The target was ribosome-binding factor A from the Parcubacteria group: MASVDRINDLILEEVAMAINREVRIEDSLITITYVQCSPDLKTARIGFSVLPDKLAGTAMRKLEASTSELVAVLRKRTKLRKIPKITWEFDATEREASKIEELIKVANQE

The starting nanobody, numbered sequentially along the chain, was: QVQLVESGGGLVQPGGSLRLSCAASGFTFDGKLMYWVRQPPGKGLEWVSGITHNGRFTIYADSVEGRFTIIRDNDKKMVYLQMTSLKTEDTAVYYCAKGVNSGDVTLISYEGQGTQVTVSS

The predicted pose of the binder on its target:
């Protein structure tokens, strides 16, 4: 039986690929930052960040709306017998957001 | 008919160098912020670098600052990423992206197929 850590890594990899190539969430740069399955593997908390970070609410709603598509991709691309129930969590620790805001500010001053 | 076409990727040993190119067409290139983003294997997209429309201000992710240089040539409608001191963690598909304004928010839009950079010993 695969360890929880291996299942976390598998889900992280497949979700990250699916979001940016197979389940389109346009005009935002969404990063999957962690996956944490429950010990019984029935649920998974999946952390994400987004650039620009002002889009956090929009990204949450789009991820929630796309969850059934993502589960279907996970089922097709993994050999897991059961896909955990996904709960999305916004990860506000992205340091690059402030750099992007500075670039935009400078561009607007010209 | 917006097109961003990335090239210049390849297989390189740690410590090596590569220069990525991005050819742009179908939009007003000299009015746009431009970016490089990348997708490492098994991870989501990461922002790498950005440059203002006139090339005067550049910024970099912490992980690449001091090693990568973003350059643009508005006459040729090109963006480049000069990469040096490459590490295995720089392995990724690299995409060129443009800034797109939507109201008060500037979005990051990428459209190309990307170019694969593999750093392996």
């Amino acid at each position: 039986m695969a360890s929880v850590d291996r299942i976390n890594d598998l889900i992280l990899e497949e979700v990250a690929m699916a979001i940016n190539r197979e389940v389109r969430i346009e005009d935002s740069l969404i990063t999957i930052t962690y996956v944490q399955c429950s010990p019984d593997l029935k649920t998974a908390r999946i952390g994400f960040s987004v650039l620009p970070d002002k889009l956090a609410g929009t990204a949450m709603r789009k991820l929630e709306a796309s969850t059934s598509e993502l589960v279907a991709v996970l089922r097709k691309r993994t050999k897991l017998r059961k896909i955990p129930k996904i709960t999305w969590e916004f990860d506000a620790t992205e340091r690059e957001a402030s750099k992007i805001e500075e670039l935009i500010k400078v561009a607007n001053q010209e | 008919q917006v097109q961003l076409v990335e090239s210049g990727g390849g297989l390189v040993q740690p410590g090596g160098s590569l220069r990525l190119s991005c050819a742009a067409s179908g939009f007003t290139f000299d009015g746009k912020l431009m970016y490089w983003v990348r997708q490492p294997p098994g991870k989501g997209l990461e922002w790498v670098s950005g440059i203002t429309h006139n090339g005067r201000f550049t910024i970099y992710a912490d992980s690449v600052e001091g090693r990568f240089t973003i350059i643009r040539d508005n006459d040729k409608k090109m963006v480049y990423l000069q990469m040096t001191s490459l590490k295995t963690e720089d392995t990724a598909v690299y995409y060129c992206a443009k800034g797109v304004n939507s109201g008060d928010v500037t979005l990051i839009s990428y459209e190309g197929q990307g170019t694969q950079v593999t750093v392996s010993s």

All structures and outcomes here were computed from predicted interfaces rather than measured.

The first round made two replacements in the binder's CDR2 loop, T52Y and H53Y. T52 had rested against target L103 and A107, while H53 only grazed A107 and E110. Predicted affinity decreased, and the starting design remained the parent, the design on which the next round was built. The variant could not be placed reliably on the target, perhaps because two aromatic rings needed more room than this end of the target helix offered.

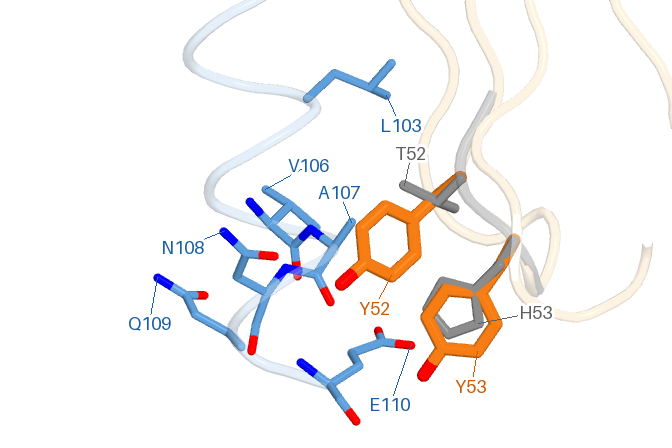
T52Y and H53Y overlaid on the parent's pose near target L103, A107 and E110, with old side chains gray, new ones orange and target residues blue. Here and below, any dashes link polar atoms that lie close in one sampled model; the text counts only contacts that most of the models share.

Round 2 combined I59Y, just past CDR2, with I108Q in CDR3. I59 had packed against target K99 and L103, and I108 lay lightly against D27, S28, L51 and I100. The variant ranked lower and was set aside. Its binding pose was uncertain; either the added bulk at 59 or a polar amide near hydrophobic target residues could have been responsible.

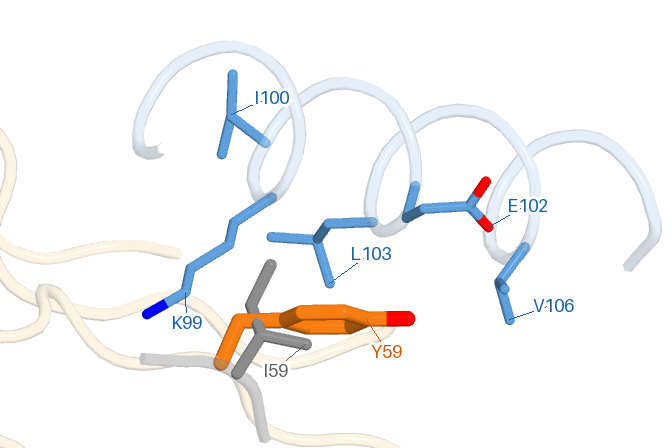
I59Y beside target K99, I100, E102, L103 and V106.

Round 3 tried the smaller side chains of Y35V and I59T. Both original binder residues had leaned on target L103, with I59 also meeting K99. By the model, the variant was less likely to bind, so the parent stayed. No dependable pose emerged, but shrinking both residues plausibly left the hydrophobic L103 less well covered.

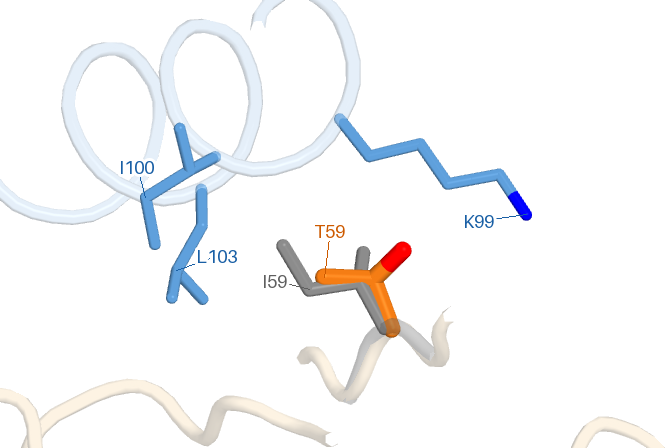
I59T beside target K99, I100 and L103.

Round 4 changed two CDR3 neighbours, L107N and I108Y. L107 had lain against target D27 and L55, while I108 made only glancing contacts. The pair was expected to reduce affinity and was dropped. With the pose unresolved, no particular contact could explain the loss.

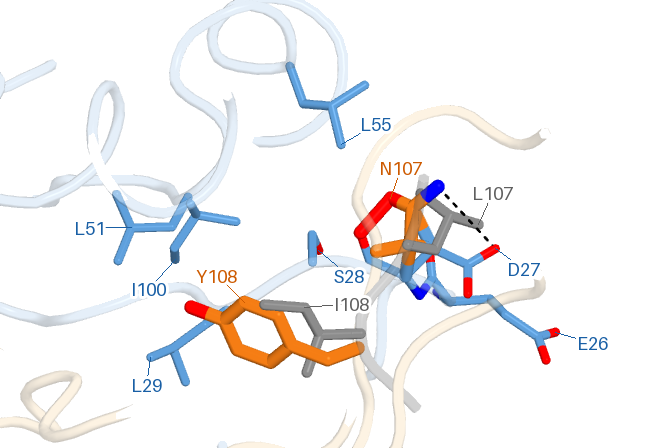
L107N and I108Y among target D27, S28, L29, L51, L55 and I100.

Round 5 paired H53P in CDR2 with L107G in CDR3. H53 had only skimmed target A107 and E110, whereas L107 sat against D27 and L55. The modelled interface improved greatly, and this variant became the parent. P53 now packed against target A107, and binder T52 gained contact with V106 and E110, including a hydrogen bond to the latter. G107 merely brushed D27, P52 and L55. Proline may have steadied CDR2 while glycine let CDR3 settle closer to the target, although neither replacement was tested alone.

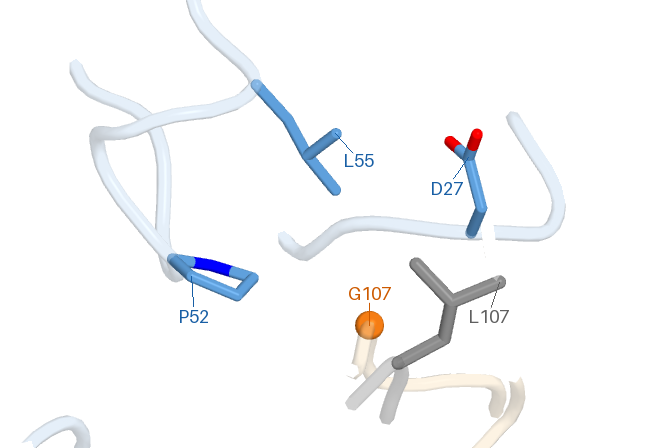
L107G beside target D27, P52 and L55.

Round 6 introduced G107K and I108Y. In the new parent G107 touched little, but I108 formed backbone-to-backbone hydrogen bonds with target D27 and S28 and nestled against L29 and I100. Predicted affinity decreased sharply, and neither replacement was kept. The model found no reliable pose. Backbone pairing requires a close approach, which the larger side chains may have prevented.

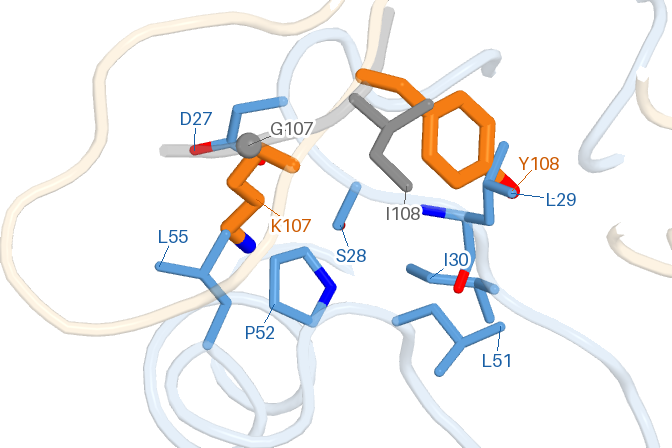
G107K and I108Y overlaid on the parent's pose near target D27, S28, L29, L51, P52 and L55.

Round 7 made I51M and F57L in the CDR2 region. I51 had scarcely reached target L103, while F57 lay along E102, L103 and V106. Predicted affinity was essentially unchanged, and the parent was retained. M51 and L57 met the same target residues as their predecessors. Elsewhere, binder I59 gained contact with E102, while Y35, T52 and V105 lost some packing. Leucine apparently could stand in for the aromatic ring, at least alongside M51.

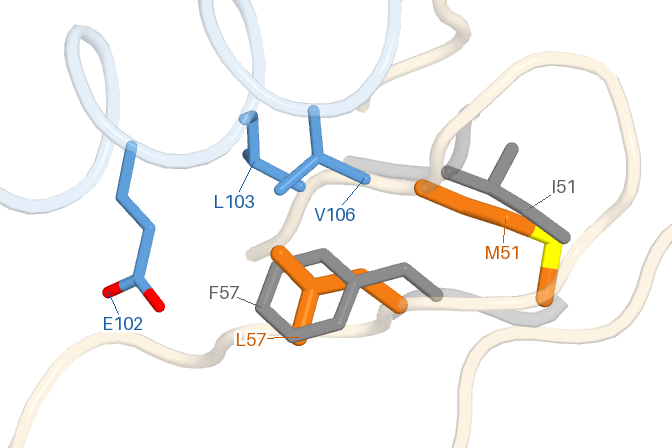
I51M and F57L near target E102, L103 and V106.

Round 8 tested G107M and I108Q, replacing the glycine that brushed target D27, P52 and L55 and the isoleucine that rested on L29 and I100. The variant ranked far lower and was discarded. It had no trustworthy pose. Methionine may have crowded the loop, and glutamine would probably be a poor partner for the nonpolar surface beneath position 108.

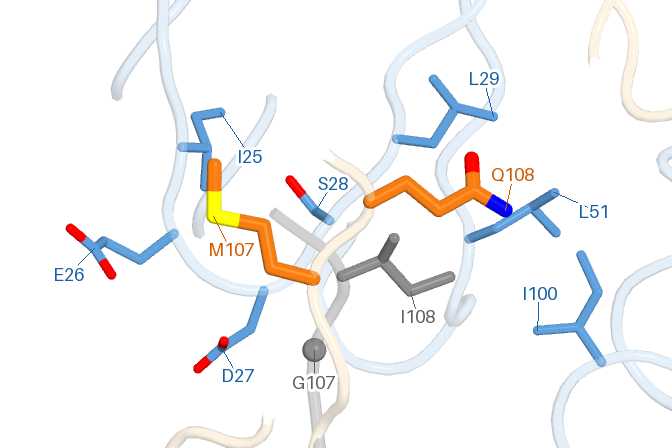
G107M and I108Q among target E26, D27, S28, L29, L51 and I100.

Round 9 placed alanine at two binder positions, F57A and G107A. F57 had covered target E102, L103 and V106, while G107 made only light contact around D27. The modelled interface deteriorated, leaving the parent in place. A57 hardly reached L103 and V106. A107 pressed against D27, but binder S102 lost its hydrogen bond to that residue, and Y35 and T52 lost packing. The cost could have come from too little side chain at 57, too much at 107, or both.

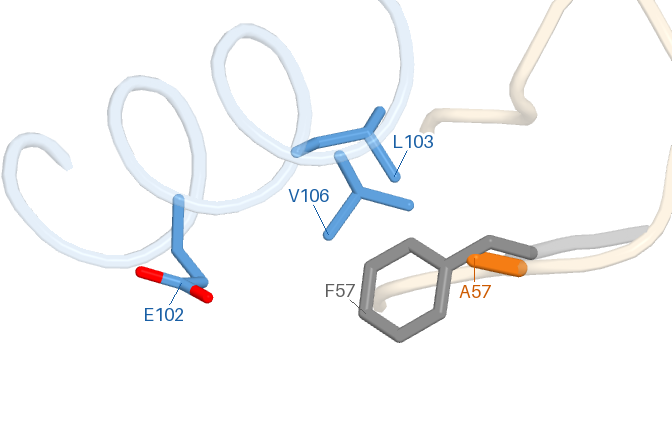
F57A beside target E102, L103 and V106.

Round 10 combined S102G and G107K in CDR3. S102 had hydrogen-bonded to target D27 and packed against D27 and L55, both of which G107 also grazed. By the model, this variant was much less likely to bind, and it was rejected. Its placement was uncertain. A lysine near an aspartate might look attractive, but any charge benefit was apparently outweighed by the loss of the serine hydroxyl or of the glycine at 107.

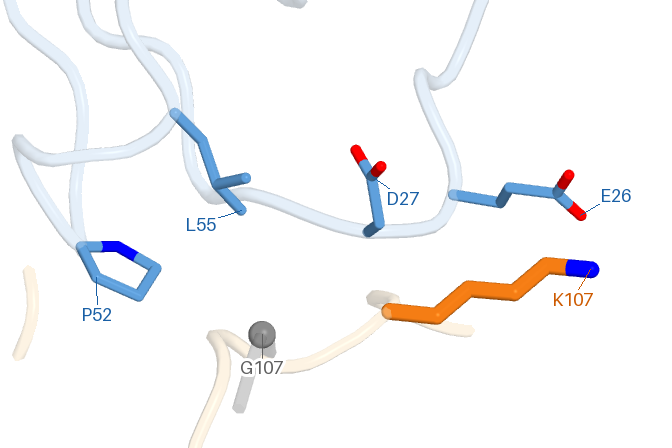
G107K overlaid on the parent's pose near target E26, D27, P52 and L55.

Round 11 brought N54K to CDR2 and S109G to CDR3. N54 had packed against and hydrogen-bonded to target E110, and S109 had bonded to the backbone of E26. Predicted affinity increased, and both replacements passed into the new parent. K54 kept the packing and backbone hydrogen bond, while its side chain bonded to the backbone of E110. Binder R56 also gained packing and a backbone hydrogen bond there. G109 only skimmed E26, and T52 and F57 shed some contacts. A positive side chain plausibly suited the target's acidic C-terminus, though added freedom in CDR3 may also have contributed.

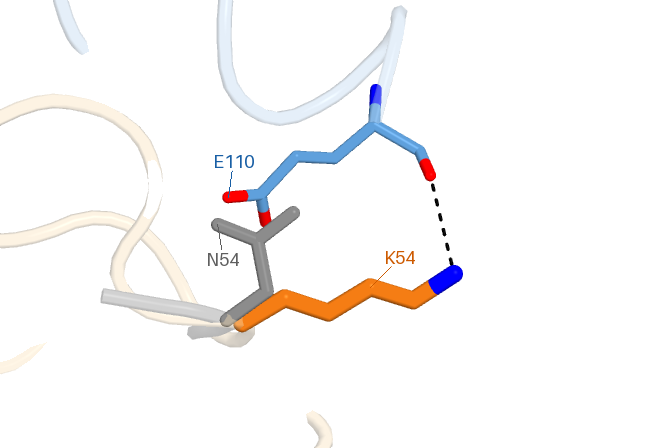
N54K beside target E110.

Round 12 made T52D and Y110R. Binder T52 had contacted target L103 and A107 and hydrogen-bonded to E110. Binder Y110, at the end of CDR3, had lain across target N20, R24 and L29, with a hydrogen bond to N20. The variant ranked lower and was not kept. D52 lost the threonine's contacts and put a negative charge near target E110, to which K54 and R56 each lost a hydrogen bond. R110 still bonded to N20 but lacked the ring's packing. Charge repulsion and lost packing were both likely costs.

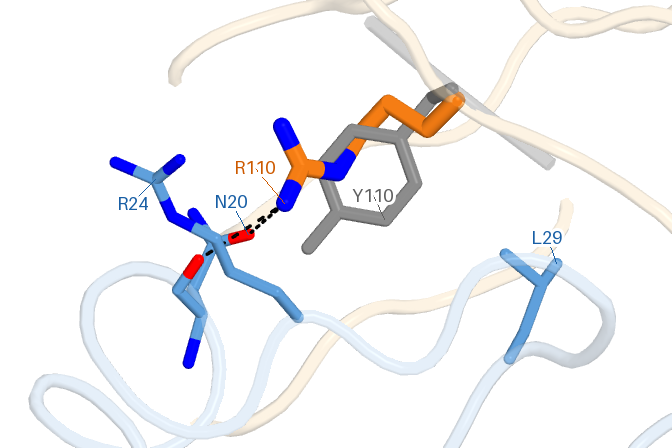
Y110R beside target N20, R24 and L29.

Round 13 introduced F57V and I108V. In this parent F57 rested on target V106, while I108 reached L29, L51, P52 and I100 and paired with the backbone of D27 and S28. The modelled interface deteriorated markedly, so the parent stood. V57 contacted both L103 and V106. V108 preserved the backbone bonds but packed only against L29, and binder W47 also lost contact with L51. Removing even one carbon may have underfilled this hydrophobic patch, although F57V could have shared the blame.

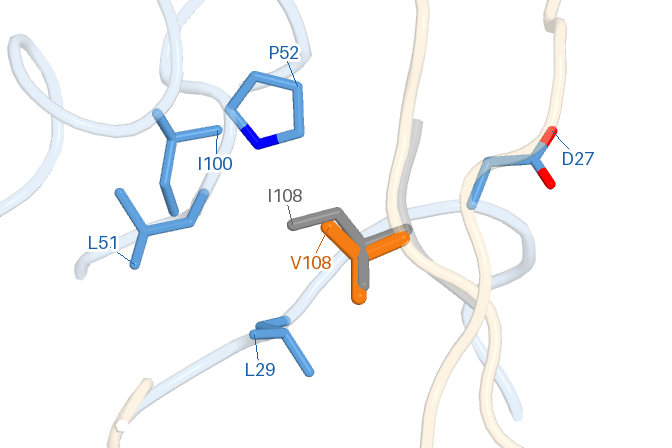
I108V among target D27, L29, L51, P52 and I100.

Round 14 paired L33I in CDR1 with S102Y in CDR3. L33 had sat against target L103, I104 and A107, and S102 had engaged D27 and L55. The replacements were expected to reduce affinity and were left behind. I33 kept the same partners, whereas Y102 met T58 instead and gave up the hydrogen bond to D27. Binder R56 also parted from E110. Those lost bonds offered one explanation, but a subtler misfit of isoleucine remained possible.

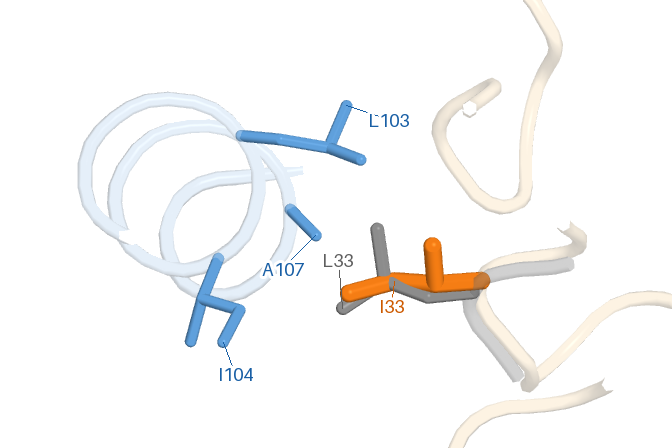
L33I beside target L103, I104 and A107.

Round 15 tested L33T and G109L. L33 had covered target L103, I104 and A107, while G109 lay just within reach of E26. Predicted affinity decreased steeply, and the parent was unchanged. T33 retained only L103, L109 found no consistent partner, and binder S102 lost its hold on D27. The smaller, more polar threonine probably covered the helix poorly, and leucine may have disturbed CDR3.

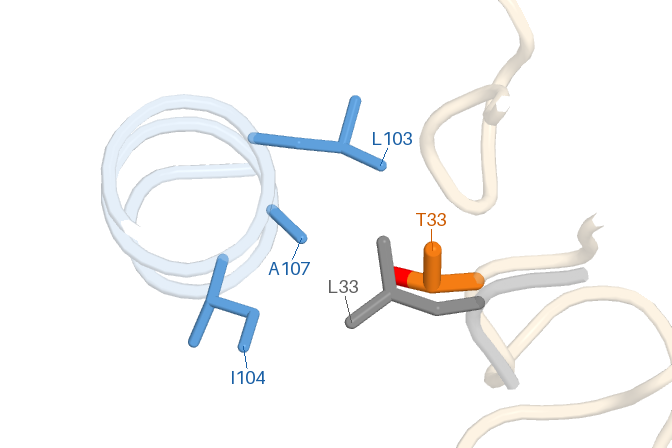
L33T beside target L103, I104 and A107.

Round 16 made L33D and I108P. L33 had faced the nonpolar side of the target's C-terminal helix, and I108 had combined hydrophobic packing with backbone bonds to D27 and S28. The model judged the variant far less likely to bind, and it was dropped. No reliable pose was available, but chemistry suggested two causes: burying aspartate among nonpolar groups is costly, and proline has no backbone amide hydrogen to donate.

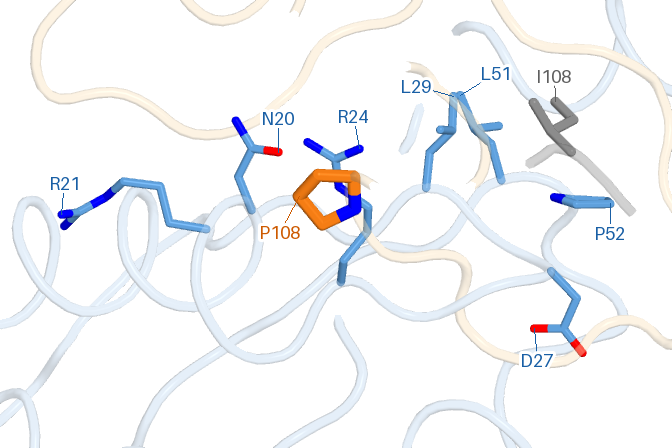
I108P overlaid on the parent's pose near target N20, R24, D27, L29, L51 and P52.

Round 17 combined L33I with G109S, restoring the original serine. L33 had packed against target L103, I104 and A107, and G109 had grazed E26. The variant ranked lower, so the parent was kept. I33 held the same contacts, but S109 did not recover its earlier bond to E26, and packing shifted around CDR2. These contacts did not clearly explain the result. Both variants carrying I33 had lost ground, hinting that side-chain branching mattered, but each included another replacement.

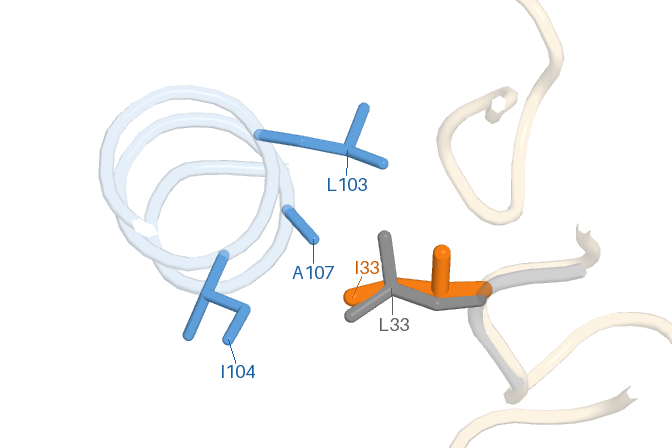
L33I with target L103, I104 and A107.

Round 18 introduced G50E, at the start of CDR2, and S102R. G50 had barely met target L103, while S102 hydrogen-bonded to D27 and touched L55. The pair was expected to reduce affinity greatly and was discarded. The pose could not be established. Glutamate may have forced charge and bulk against L103, and arginine may have been too long for the serine's place beside D27.

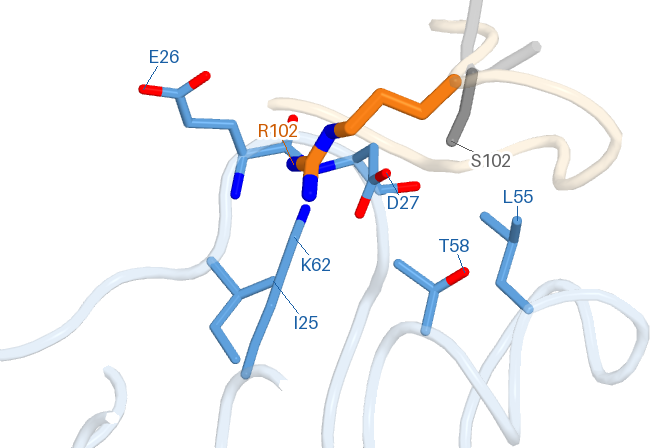
S102R overlaid on the parent's pose near target E26, D27, L55, T58 and K62.

Round 19 made I108T and Y110L in CDR3. I108 had paired with target D27 and S28 and contacted L29, L51, P52 and I100, while Y110 spanned N20, R24 and L29. The modelled interface deteriorated severely, and the parent survived. T108 lost the backbone bonds and only brushed S28 and L29. L110 touched N20 without a hydrogen bond, and binder Q39, Y95 and S102 also lost hydrogen bonds. Losses so widely spread suggested that the binder had shifted on the target.

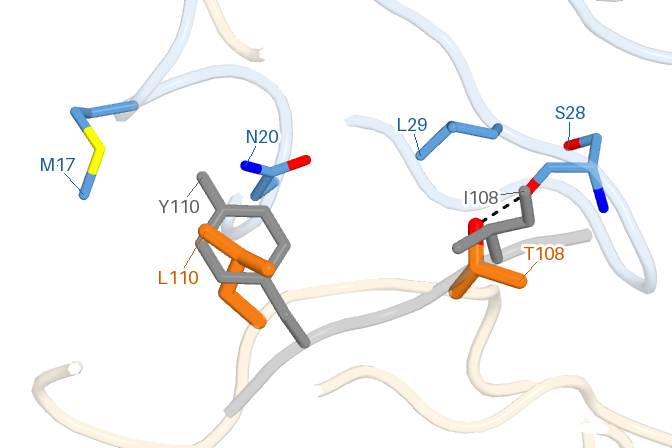
I108T and Y110L, with the parent overlaid on the variant's pose, near target M17, N20, S28 and L29.

The best design overall came from round 11 and carried H53P, N54K, L107G and S109G. It ranked far higher than the start and had a confidently predicted interface. Its sequence was: QVQLVESGGGLVQPGGSLRLSCAASGFTFDGKLMYWVRQPPGKGLEWVSGITPKGRFTIYADSVEGRFTIIRDNDKKMVYLQMTSLKTEDTAVYYCAKGVNSGDVTGIGYEGQGTQVTVSS

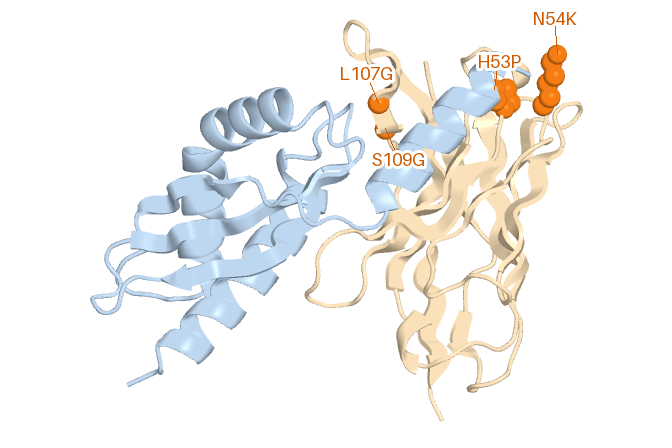
The whole final complex, with the target pale blue, the binder pale orange and side chains that differ from the start as orange spheres.

The predictions favored a binder that covered the target's C-terminal helix with hydrophobic side chains. Binder L33, W47, F57 and I59 lay along the stretch from E96 to A107, with leucine preferred at 33 and either phenylalanine or leucine accepted at 57. Near the acidic terminus, the favored combination was a small neutral T52, a rigid P53 and a positive K54, supported by R56. Binder D62 added salt bridges to target R95 and K99.

In CDR3, the predictions favored isoleucine at 108, pairing with the backbone of target D27 and S28 while filling the patch formed by L29, L51, P52 and I100. Glycines flanked it, a small hydrogen-bonding S102 met target D27, and aromatic Y110 covered N20, R24 and L29.

The modelled results argued against acidic residues at binder positions 33, 50 and 52, bulk at 102 and 107, much smaller side chains at 33 and 57, and every alternative tried at 108, even valine. Because the replacements always came in pairs, these preferences were inferred from combinations, and they were best supported where several rounds agreed.